# Tuning a helical minibinder against an ABM domain

The starting design is a 76-residue minibinder that rests two helices against its target, an ABM domain-containing protein from Pseudomonadota. All structures and binding effects described here come from computation, not from measurement.

Target sequence: MYVVTVEFVIKPSHLVAFLDAILENAESSLKEEPDCVHFDVCQSHEQPTHFFLYELYNSEMAFQEHLESKHYLEFIQTVGDWVESKEVKVWQRC

Starting binder: SMSPGERRRRRASLNRLMKIGRSLMALLQGTDSQAKKALLISALEDVIRRMRAVGPEDKQAKRFIATIKRVIKEAQ

Modelled complex:
């Protein structure tokens, strides 16, 4: 399986808006993408403005389809100005 | 007068806001940091404003807002 991890740092003034947007994006990904197997959204206990996403896809191609989806493109457009930093890493699930 | 589709979307939005509120309340109850408390209280007040905008007459939302207010008071 193709693993994607994302770390977000969000402006404090937009925490609820970001949570609303990312949870909707996660729900849409799981409902609308047969090859999106898992999508967790985690908030840091130590720094509530910091988020960790754990995403599983059946393949790299499935992840590329996710990046082209309407719900993902809408999510990115919505949250863009609220993001202080974003780090994406890809992994192979053993 | 609201369509079934509009009712579903309103319910989904309220459910998502309550999920966010529960998570933020758990973080608030788990910290002694005044800076983190202030940030989390401000975020919970935003949840209240959003829930009132989405479903001002929703009974479940009203009860949840009362819970948020009690948790904020206890954290201060």
């Amino acid at each position: 399986m193709y693993v994607v991890t994302v770390e977000f740092v969000i402006k404090p003034s937009h925490l609820v808006a970001f949570l609303d947007a990312i949870l909707e994006n996660a729900e849409s990904s799981l409902k609308e993408e047969p090859d999106c197997v898992h999508f967790d959204v985690c908030q840091s206990h130590e720094q509530p403005t910091h988020f960790f996403l754990y995403e599983l896809y059946n393949s790299e191609m499935a992840f590329q389809e996710h990046l082209e989806s309407k719900h993902y493109l809408e999510f990115i457009q919505t949250v863009g100005d609220w993001v202080e930093s974003k780090e994406v890493k890809v992994w192979q699930r053993c | 007068s609201m369509s079934p589709g509009e009712r579903r979307r309103r319910r989904a939005s309220l459910n998502r806001l309550m999920k966010i509120g529960r998570s933020l309340m758990a973080l608030l109850q788990g910290t002694d940091s005044q800076a983190k408390k202030a940030l989390l209280i401000s975020a919970l007040e935003d949840v209240i404003r959003r829930m009132r905008a989405v479903g001002p007459e929703d009974k479940q939302a009203k009860r949840f807002i009362a819970t948020i207010k009690r948790v904020i008071k206890e954290a201060q």

On the binder's first helix, R16 forms salt bridges with the target's D20, E24 and E27 and a hydrogen bond to the backbone of D20. Binder I20 sits against target L19, D20 and L23, while binder L27 reaches target Q43 and H45.

On the second helix, binder K36, L39 and L40 gather around P48 in a target loop, with L39 also touching target P12 and L15. Binder D46, V47 and R50 cover target V16, and R50 extends to target A17.

Each round makes one or more substitutions in the binder and is compared with the reference, the best design up to that point.

## Along the target's helix and beside P48

Round 1. Should the K19E variant bind the target worse than the reference?

Prediction: Yes, far worse. Binder K19 only grazes target L23, yet with glutamate there the model finds no reliable binding arrangement. The target's D20, E24 and E27 make this stretch acidic, so replacing a positive charge with a negative one plausibly causes repulsion.

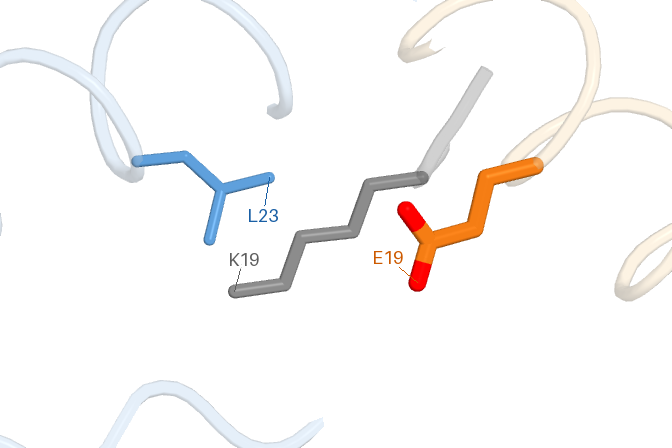
K19E beside target L23, with the old side chain in gray, the new one in orange and target residues in blue. The close-ups each come from a single predicted structure, whose polar contacts are dashed; the description keeps to bonds found in a majority of the models.

Round 2. Would L17W, L39W and R50E together be a step backward?

Prediction: Yes, a large one. In the reference, binder L17 brushes target V16, L39 lies against target P12, L15 and P48, and R50 covers target V16 and A17. The variant cannot be placed with confidence. Tryptophan's bulk or the charge reversal could be responsible, but this round cannot separate them.

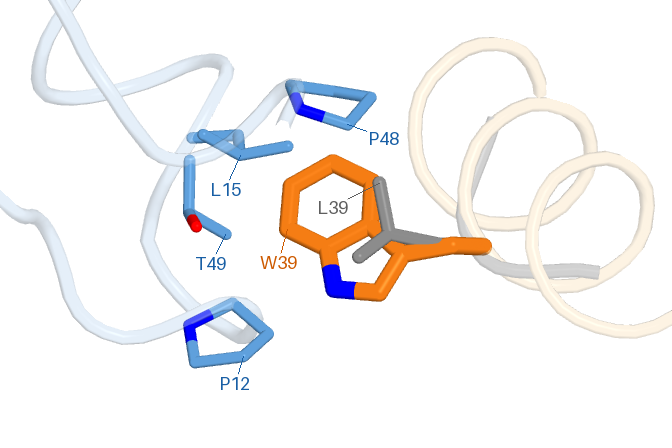
L39W near target P12, L15, P48 and T49, with the variant laid onto the earlier design's pose.

Round 3. Were the binder to carry I20A, how would it fare?

Prediction: Likely far worse than the reference. Isoleucine spans target L19, D20 and L23, whereas alanine reaches only L19. Binder R16 also stops nestling against target D20, although binder L27 picks up target P48. A lone methyl group probably leaves this largely hydrophobic patch underfilled.

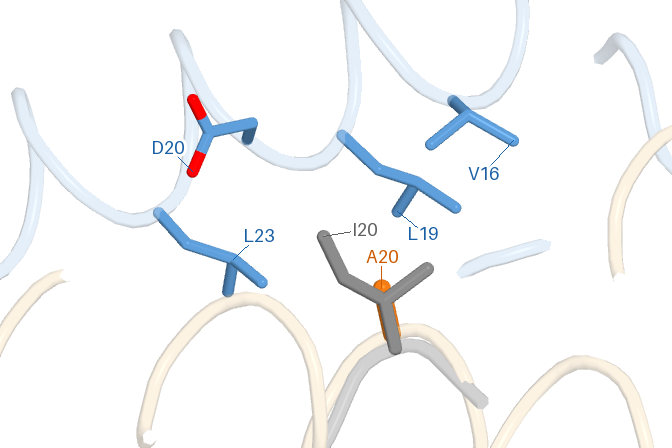
I20A among target V16, L19, D20 and L23.

Round 4. Is L39S expected to bind worse than the reference?

Prediction: Yes, much worse. Leucine fits among target P12, L15 and P48, but serine keeps no lasting contact, and binder K36 loses touch with P48 too. A short, polar side chain seems a poor partner for these nonpolar residues.

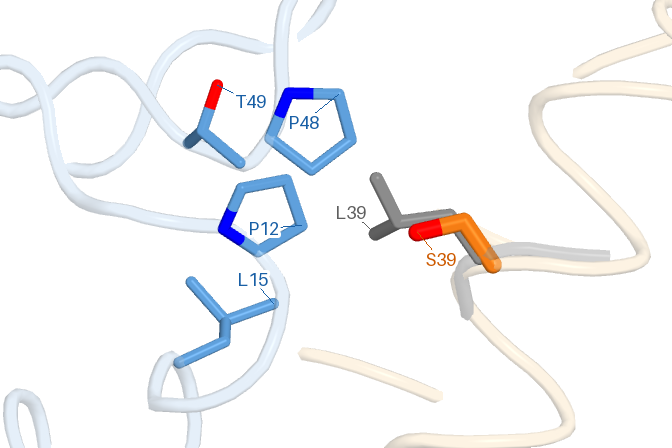
L39S facing target P12, L15, P48 and T49.

## The second helix's surface and the acidic patch

Round 5. Would E45R set this binder back?

Prediction: No, it is a step forward. Neither glutamate nor arginine at binder position 45 touches the target steadily, so contacts do not explain the gain. A more positive binder may suit the acidic site at long range. E45R is carried forward in the new reference.

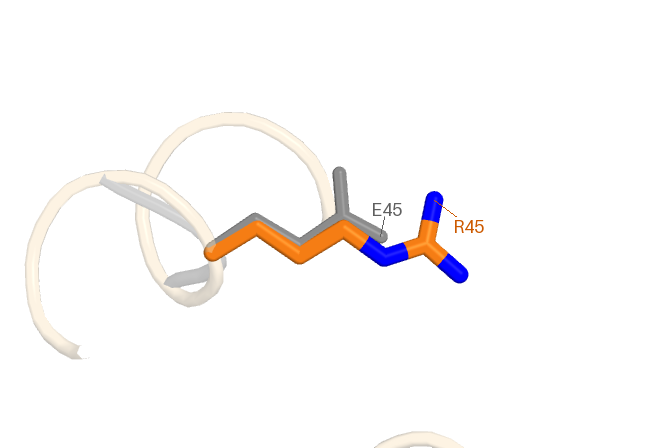
E45R, with no target residue close enough to be drawn.

Round 6. How would the binder fare with R16K, I20L and D46M?

Prediction: Likely far below the reference. Binder R16 pairs with target D20 and E27, I20 lies on the adjoining patch, and D46 touches target V16. After the substitutions, no dependable pose emerges. Lysine keeps the charge but lacks arginine's broad hydrogen-bonding head, and leucine branches differently from isoleucine. Any of the three changes could contribute.

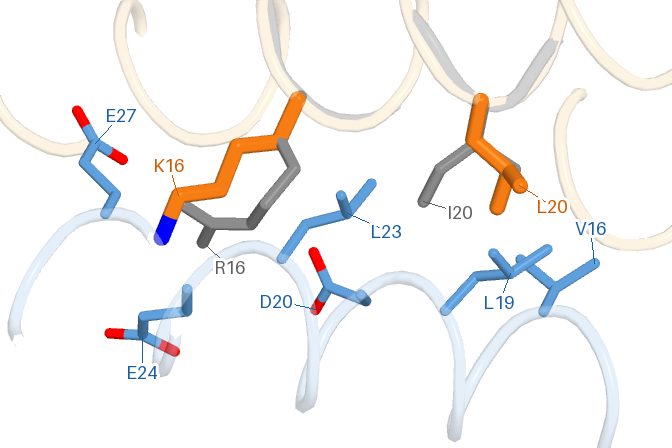
I20L and R16K near target L19, D20, L23, E24 and E27, with the variant laid onto the earlier design's pose.

Round 7. With R45 now in place, should K19E bind worse than the reference?

Prediction: Yes, far worse again. The light touch of binder K19 on target L23 gives way to a complex the model cannot settle. If repulsion is the cause, the added positive charge at binder position 45 does not offset it.

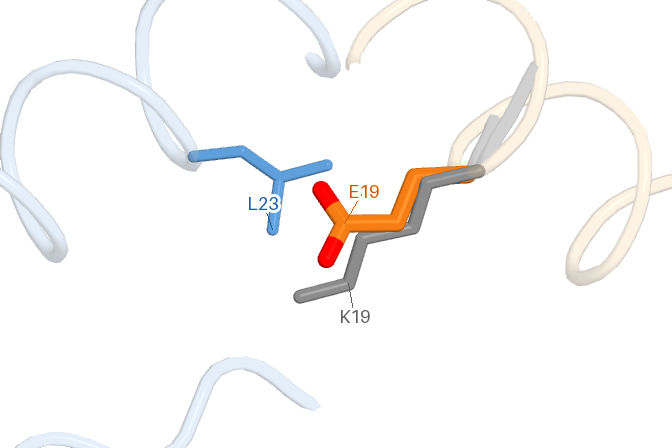
K19E next to target L23.

Round 8. Would combining L40Y, D46E and M51L be a step backward?

Prediction: No, binding improves. Binder Y40 rests on target P48 as leucine did, and binder E46 keeps aspartate's contact with target V16. Position 51 has no stable target contact before or after. Binder K36 gains a hydrogen bond to the backbone of target H45, while binder L39 loses target P12.

Aromatic rings often sit well against proline, which may help here, but no substitution can be credited alone. All three join R45 in the new reference.

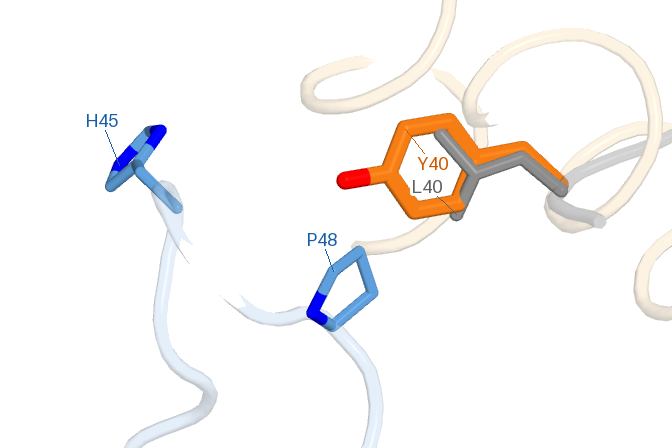
L40Y beside target H45 and P48.

Round 9. Were the binder to carry R16K, Y40S and V47M, how would it compare?

Prediction: Likely much worse than the reference. The substitutions affect binder R16's salt bridges to target D20, E24 and E27, Y40's contact with target P48, and V47's with target V16. The variant has no trustworthy placement. R16K is shared with round 6, which casts suspicion on it without isolating it.

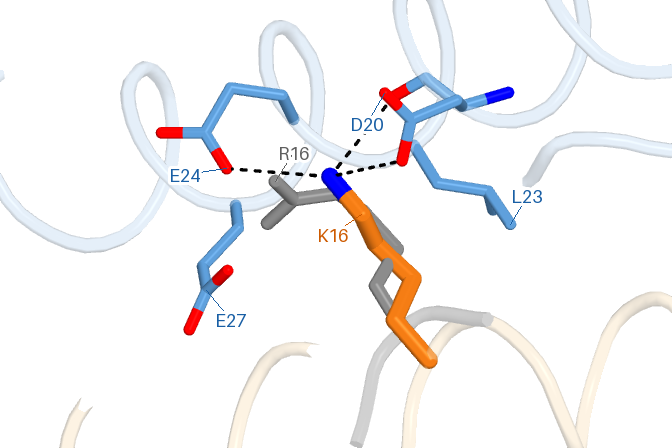
R16K facing target D20, L23, E24 and E27.

## Around the target's prolines

Round 10. Should the L39Y variant bind worse than the reference?

Prediction: Yes, worse. Tyrosine keeps leucine's contacts with target L15 and P48 and adds target P12, including a hydrogen bond to its backbone. Binder K36 gains a hydrogen bond to the backbone of target E46 but leaves P48, and binder L27 leaves target Q43. The ring may win its contacts by displacing its neighbours.

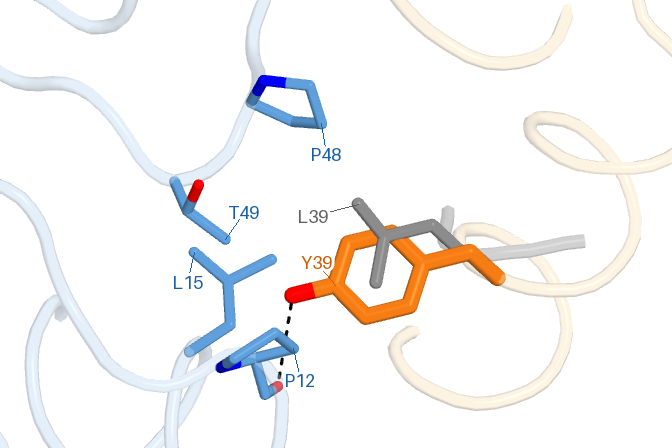
L39Y among target P12, L15, P48 and T49.

Round 11. Would L39W on its own be a step backward?

Prediction: Yes, binding worsens greatly. Tryptophan reaches target P12 and T49 as well as leucine's partners, L15 and P48, yet binder K36 again comes off P48. Taken with serine and tyrosine, this suggests a space suited to a medium-sized hydrophobic side chain, where touching more of the target need not help.

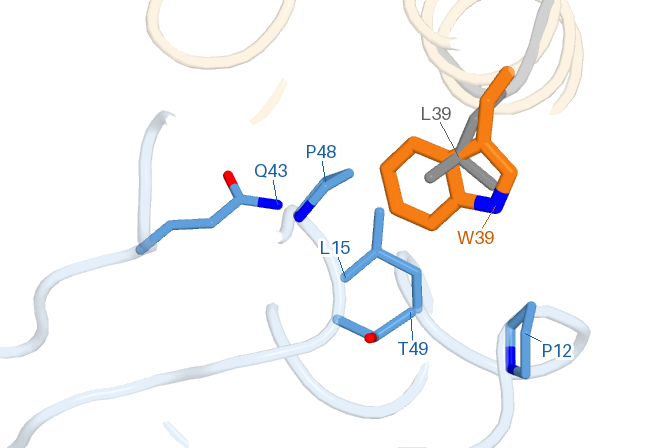
L39W near target P12, L15, Q43, P48 and T49.

Round 12. How would the binder do with K36M?

Prediction: Likely worse than the reference. Methionine still lies against target P48, but it cannot donate lysine's hydrogen bond to the backbone of target H45. It also removes a positive charge near target E46. Either loss could account for the decline.

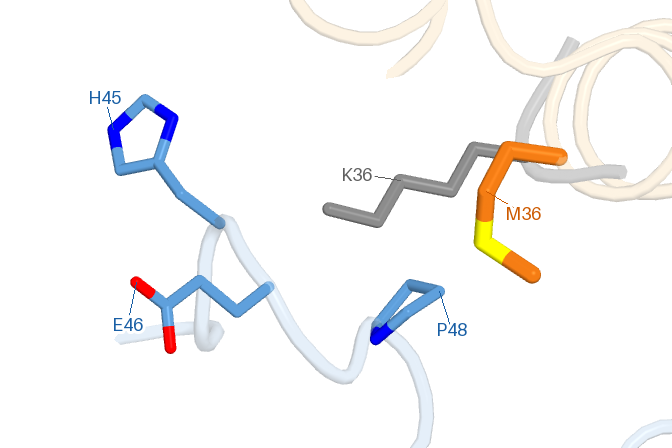
K36M beside target H45, E46 and P48.

## The first helix and target Q43

Round 13. Should a variant with I20F, L24F and K36Q bind worse than the reference?

Prediction: Yes, by a wide margin. Binder F20 adds target V16 to isoleucine's contacts, and F24 settles on target L19, whereas leucine only skimmed target V16 and Q43. Binder Q36 hydrogen-bonds to the backbone of target E46 in place of H45 and gives up P48. Binder L27 loses target Q43. The rings may crowd the interface, though the lost lysine could also matter.

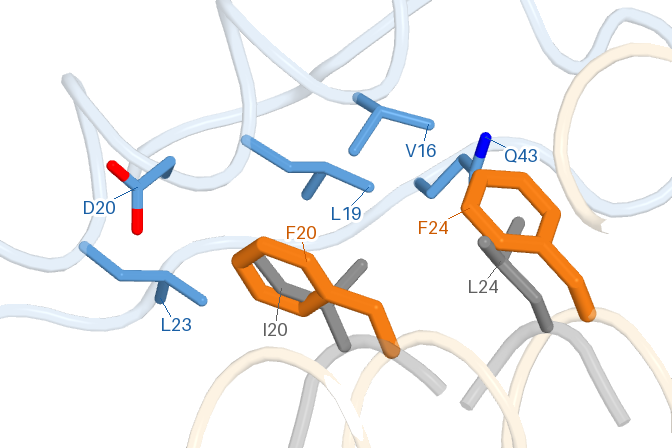
I20F and L24F against target V16, L19, D20, L23 and Q43.

Round 14. Would L24V, L27I and E46N cost the binder ground?

Prediction: Yes, a great deal. In the reference, binder L24 lightly meets target V16 and Q43, L27 rests on target Q43 and H45, and binder E46 touches target V16. The variant's position is left uncertain. Valine and isoleucine branch close to the backbone and suit helices less well than leucine, one possible cause among these simultaneous changes.

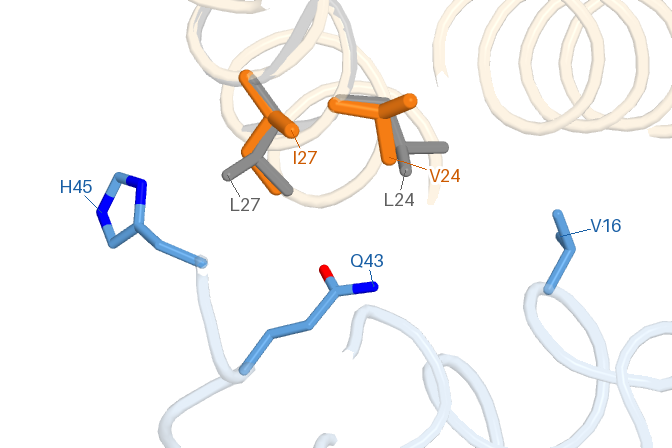
L27I and L24V near target V16, Q43 and H45, with the variant laid onto the earlier design's pose.

Round 15. Were the binder to carry S23N, how would it fare?

Prediction: Likely on par with the reference. Binder S23 makes only glancing contact with target Q43, and asparagine makes no persistent contact. This peripheral position appears to tolerate the polar exchange. The reference keeps its serine.

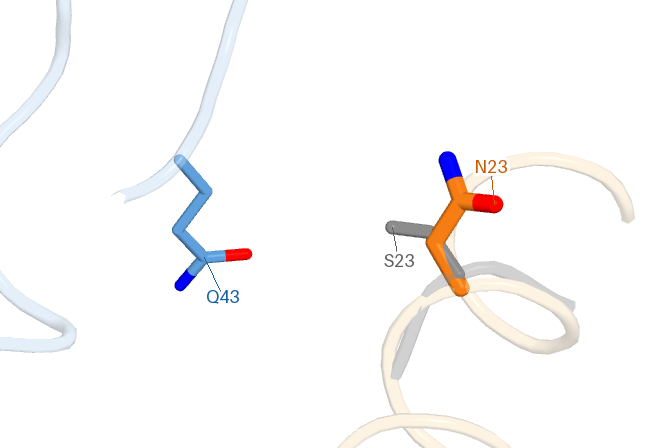
S23N near target Q43.

## From target V16 to the H45 loop

Round 16. Is a variant with Y40L, V47N and R50W expected to bind worse?

Prediction: Yes, far worse than the reference. Each new side chain keeps its predecessor's partners: binder L40 meets target P48, N47 meets V16, and W50 meets V16 and A17. Elsewhere, binder K36 gains a salt bridge to target E46 but loses P48, L27 loses target Q43, and L39 loses target L15. Polar asparagine against a valine, or the loss of arginine's charge, may be unfavorable, but neither is tested alone.

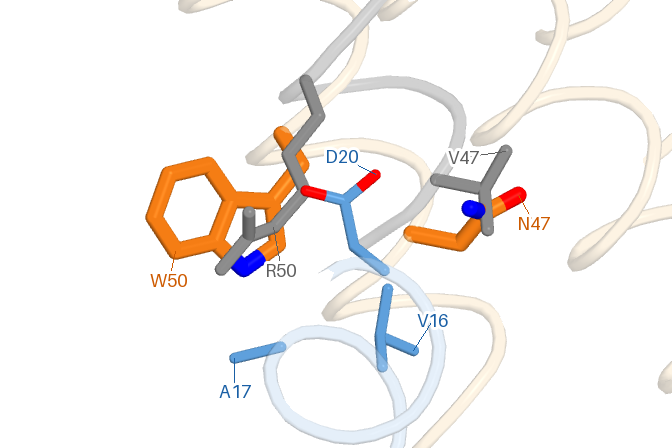
R50W and V47N over target V16, A17 and D20.

Round 17. Would S33D, K36I and E46D be a step backward?

Prediction: Yes, binding worsens. Binder position 33, in a loop, has no steady target contact either way, and binder D46 still touches target V16. Binder I36 keeps target P48 but lacks the hydrogen bond to target H45, and L39 slips off target L15. The result echoes K36M, although the other substitutions may share the blame.

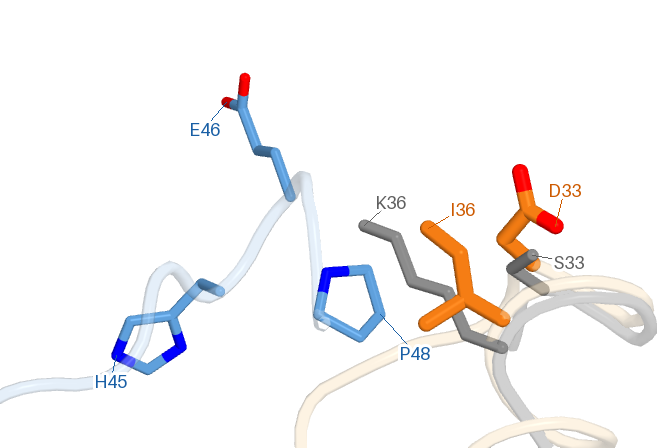
K36I and S33D near target H45, E46 and P48.

Round 18. How would the binder compare if it carried Y40L, A43V and E46N?

Prediction: Likely far worse than the reference. Binder L40 and N46 keep the contacts with target P48 and V16, respectively. Binder V43 presses on target L15, whereas alanine just brushed V16, and binder K36 loses its hydrogen bond to target H45. Valine might wedge the surfaces apart, but the round also removes two residues adopted in round 8.

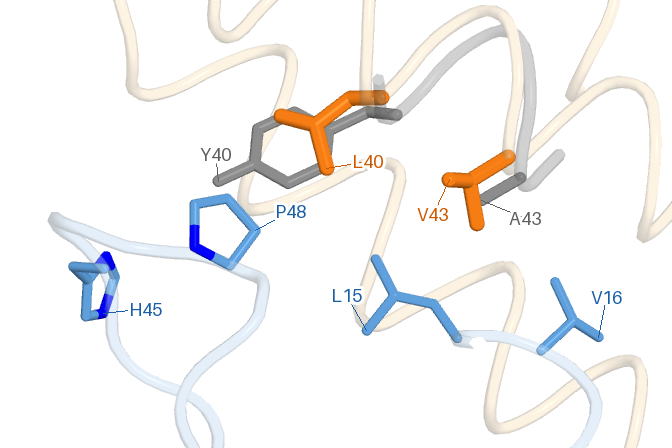
Y40L and A43V near target L15, V16, H45 and P48.

Round 19. Should I20L alone bind worse than the reference?

Prediction: Yes, far worse. Binder I20 fits against target L19, D20 and L23, while the leucine variant yields no convincing arrangement. These side chains are isomers, so the result points to shape as well as hydrophobic bulk. This substitution could by itself explain the decline in round 6.

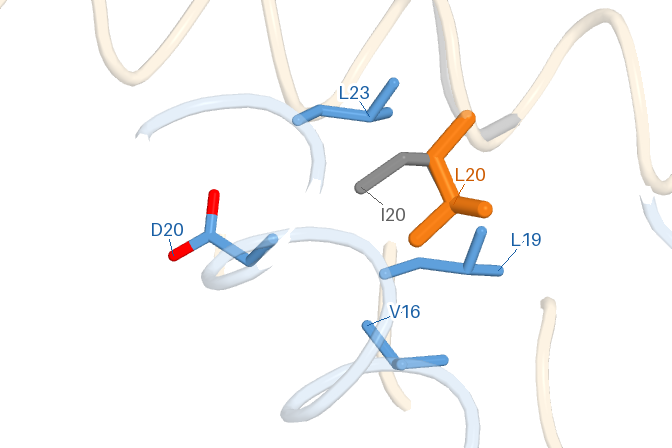
I20L near target V16, L19, D20 and L23, with the variant laid onto the earlier design's pose.

## What this target wants from a binder

The best design overall comes from round 8 and carries L40Y, E45R, D46E and M51L. Its interface is modelled with confidence, and it is predicted to bind better than the starting design.

Final binder: SMSPGERRRRRASLNRLMKIGRSLMALLQGTDSQAKKALYISALREVIRRLRAVGPEDKQAKRFIATIKRVIKEAQ

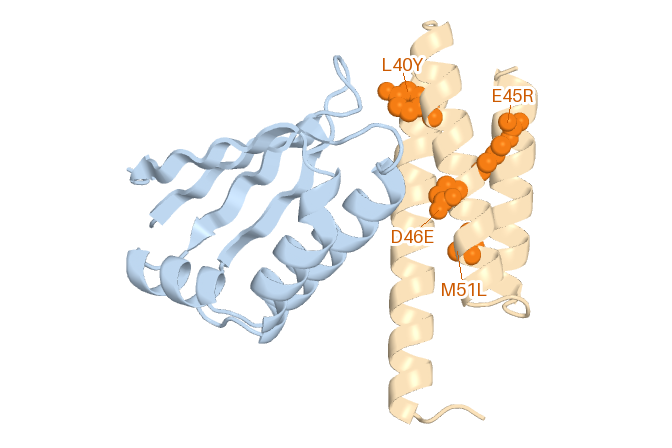
The whole final complex, with the target in pale blue, the binder in pale orange and side chains that differ from the start as orange spheres.

The predictions favor closely fitted hydrophobic side chains at binder positions 20 and 39. Position 20 prefers isoleucine over alanine or leucine against target L19, D20 and L23. Position 39 prefers leucine over serine or a large aromatic ring against target L15 and P48.

They also favor positive charge: binder K19 near the acidic helix, K36 hydrogen-bonded to the backbone of target H45, and R45 outside the direct interface. Binder R16 pairs with target D20, E24 and E27 and seems worth keeping, though it is only ever changed alongside other residues.

The same caution applies to the remaining contacts: binder L27 on target Q43 and H45, Y40 on target P48, and E46, V47 and R50 around target V16. The favored design offers nonpolar surface at each, including the stems of the charged residues.

The predictions argue against an acid at binder position 19, a purely hydrophobic side chain at 36, and extra bulk at 39 that gains contacts while its neighbours lose theirs.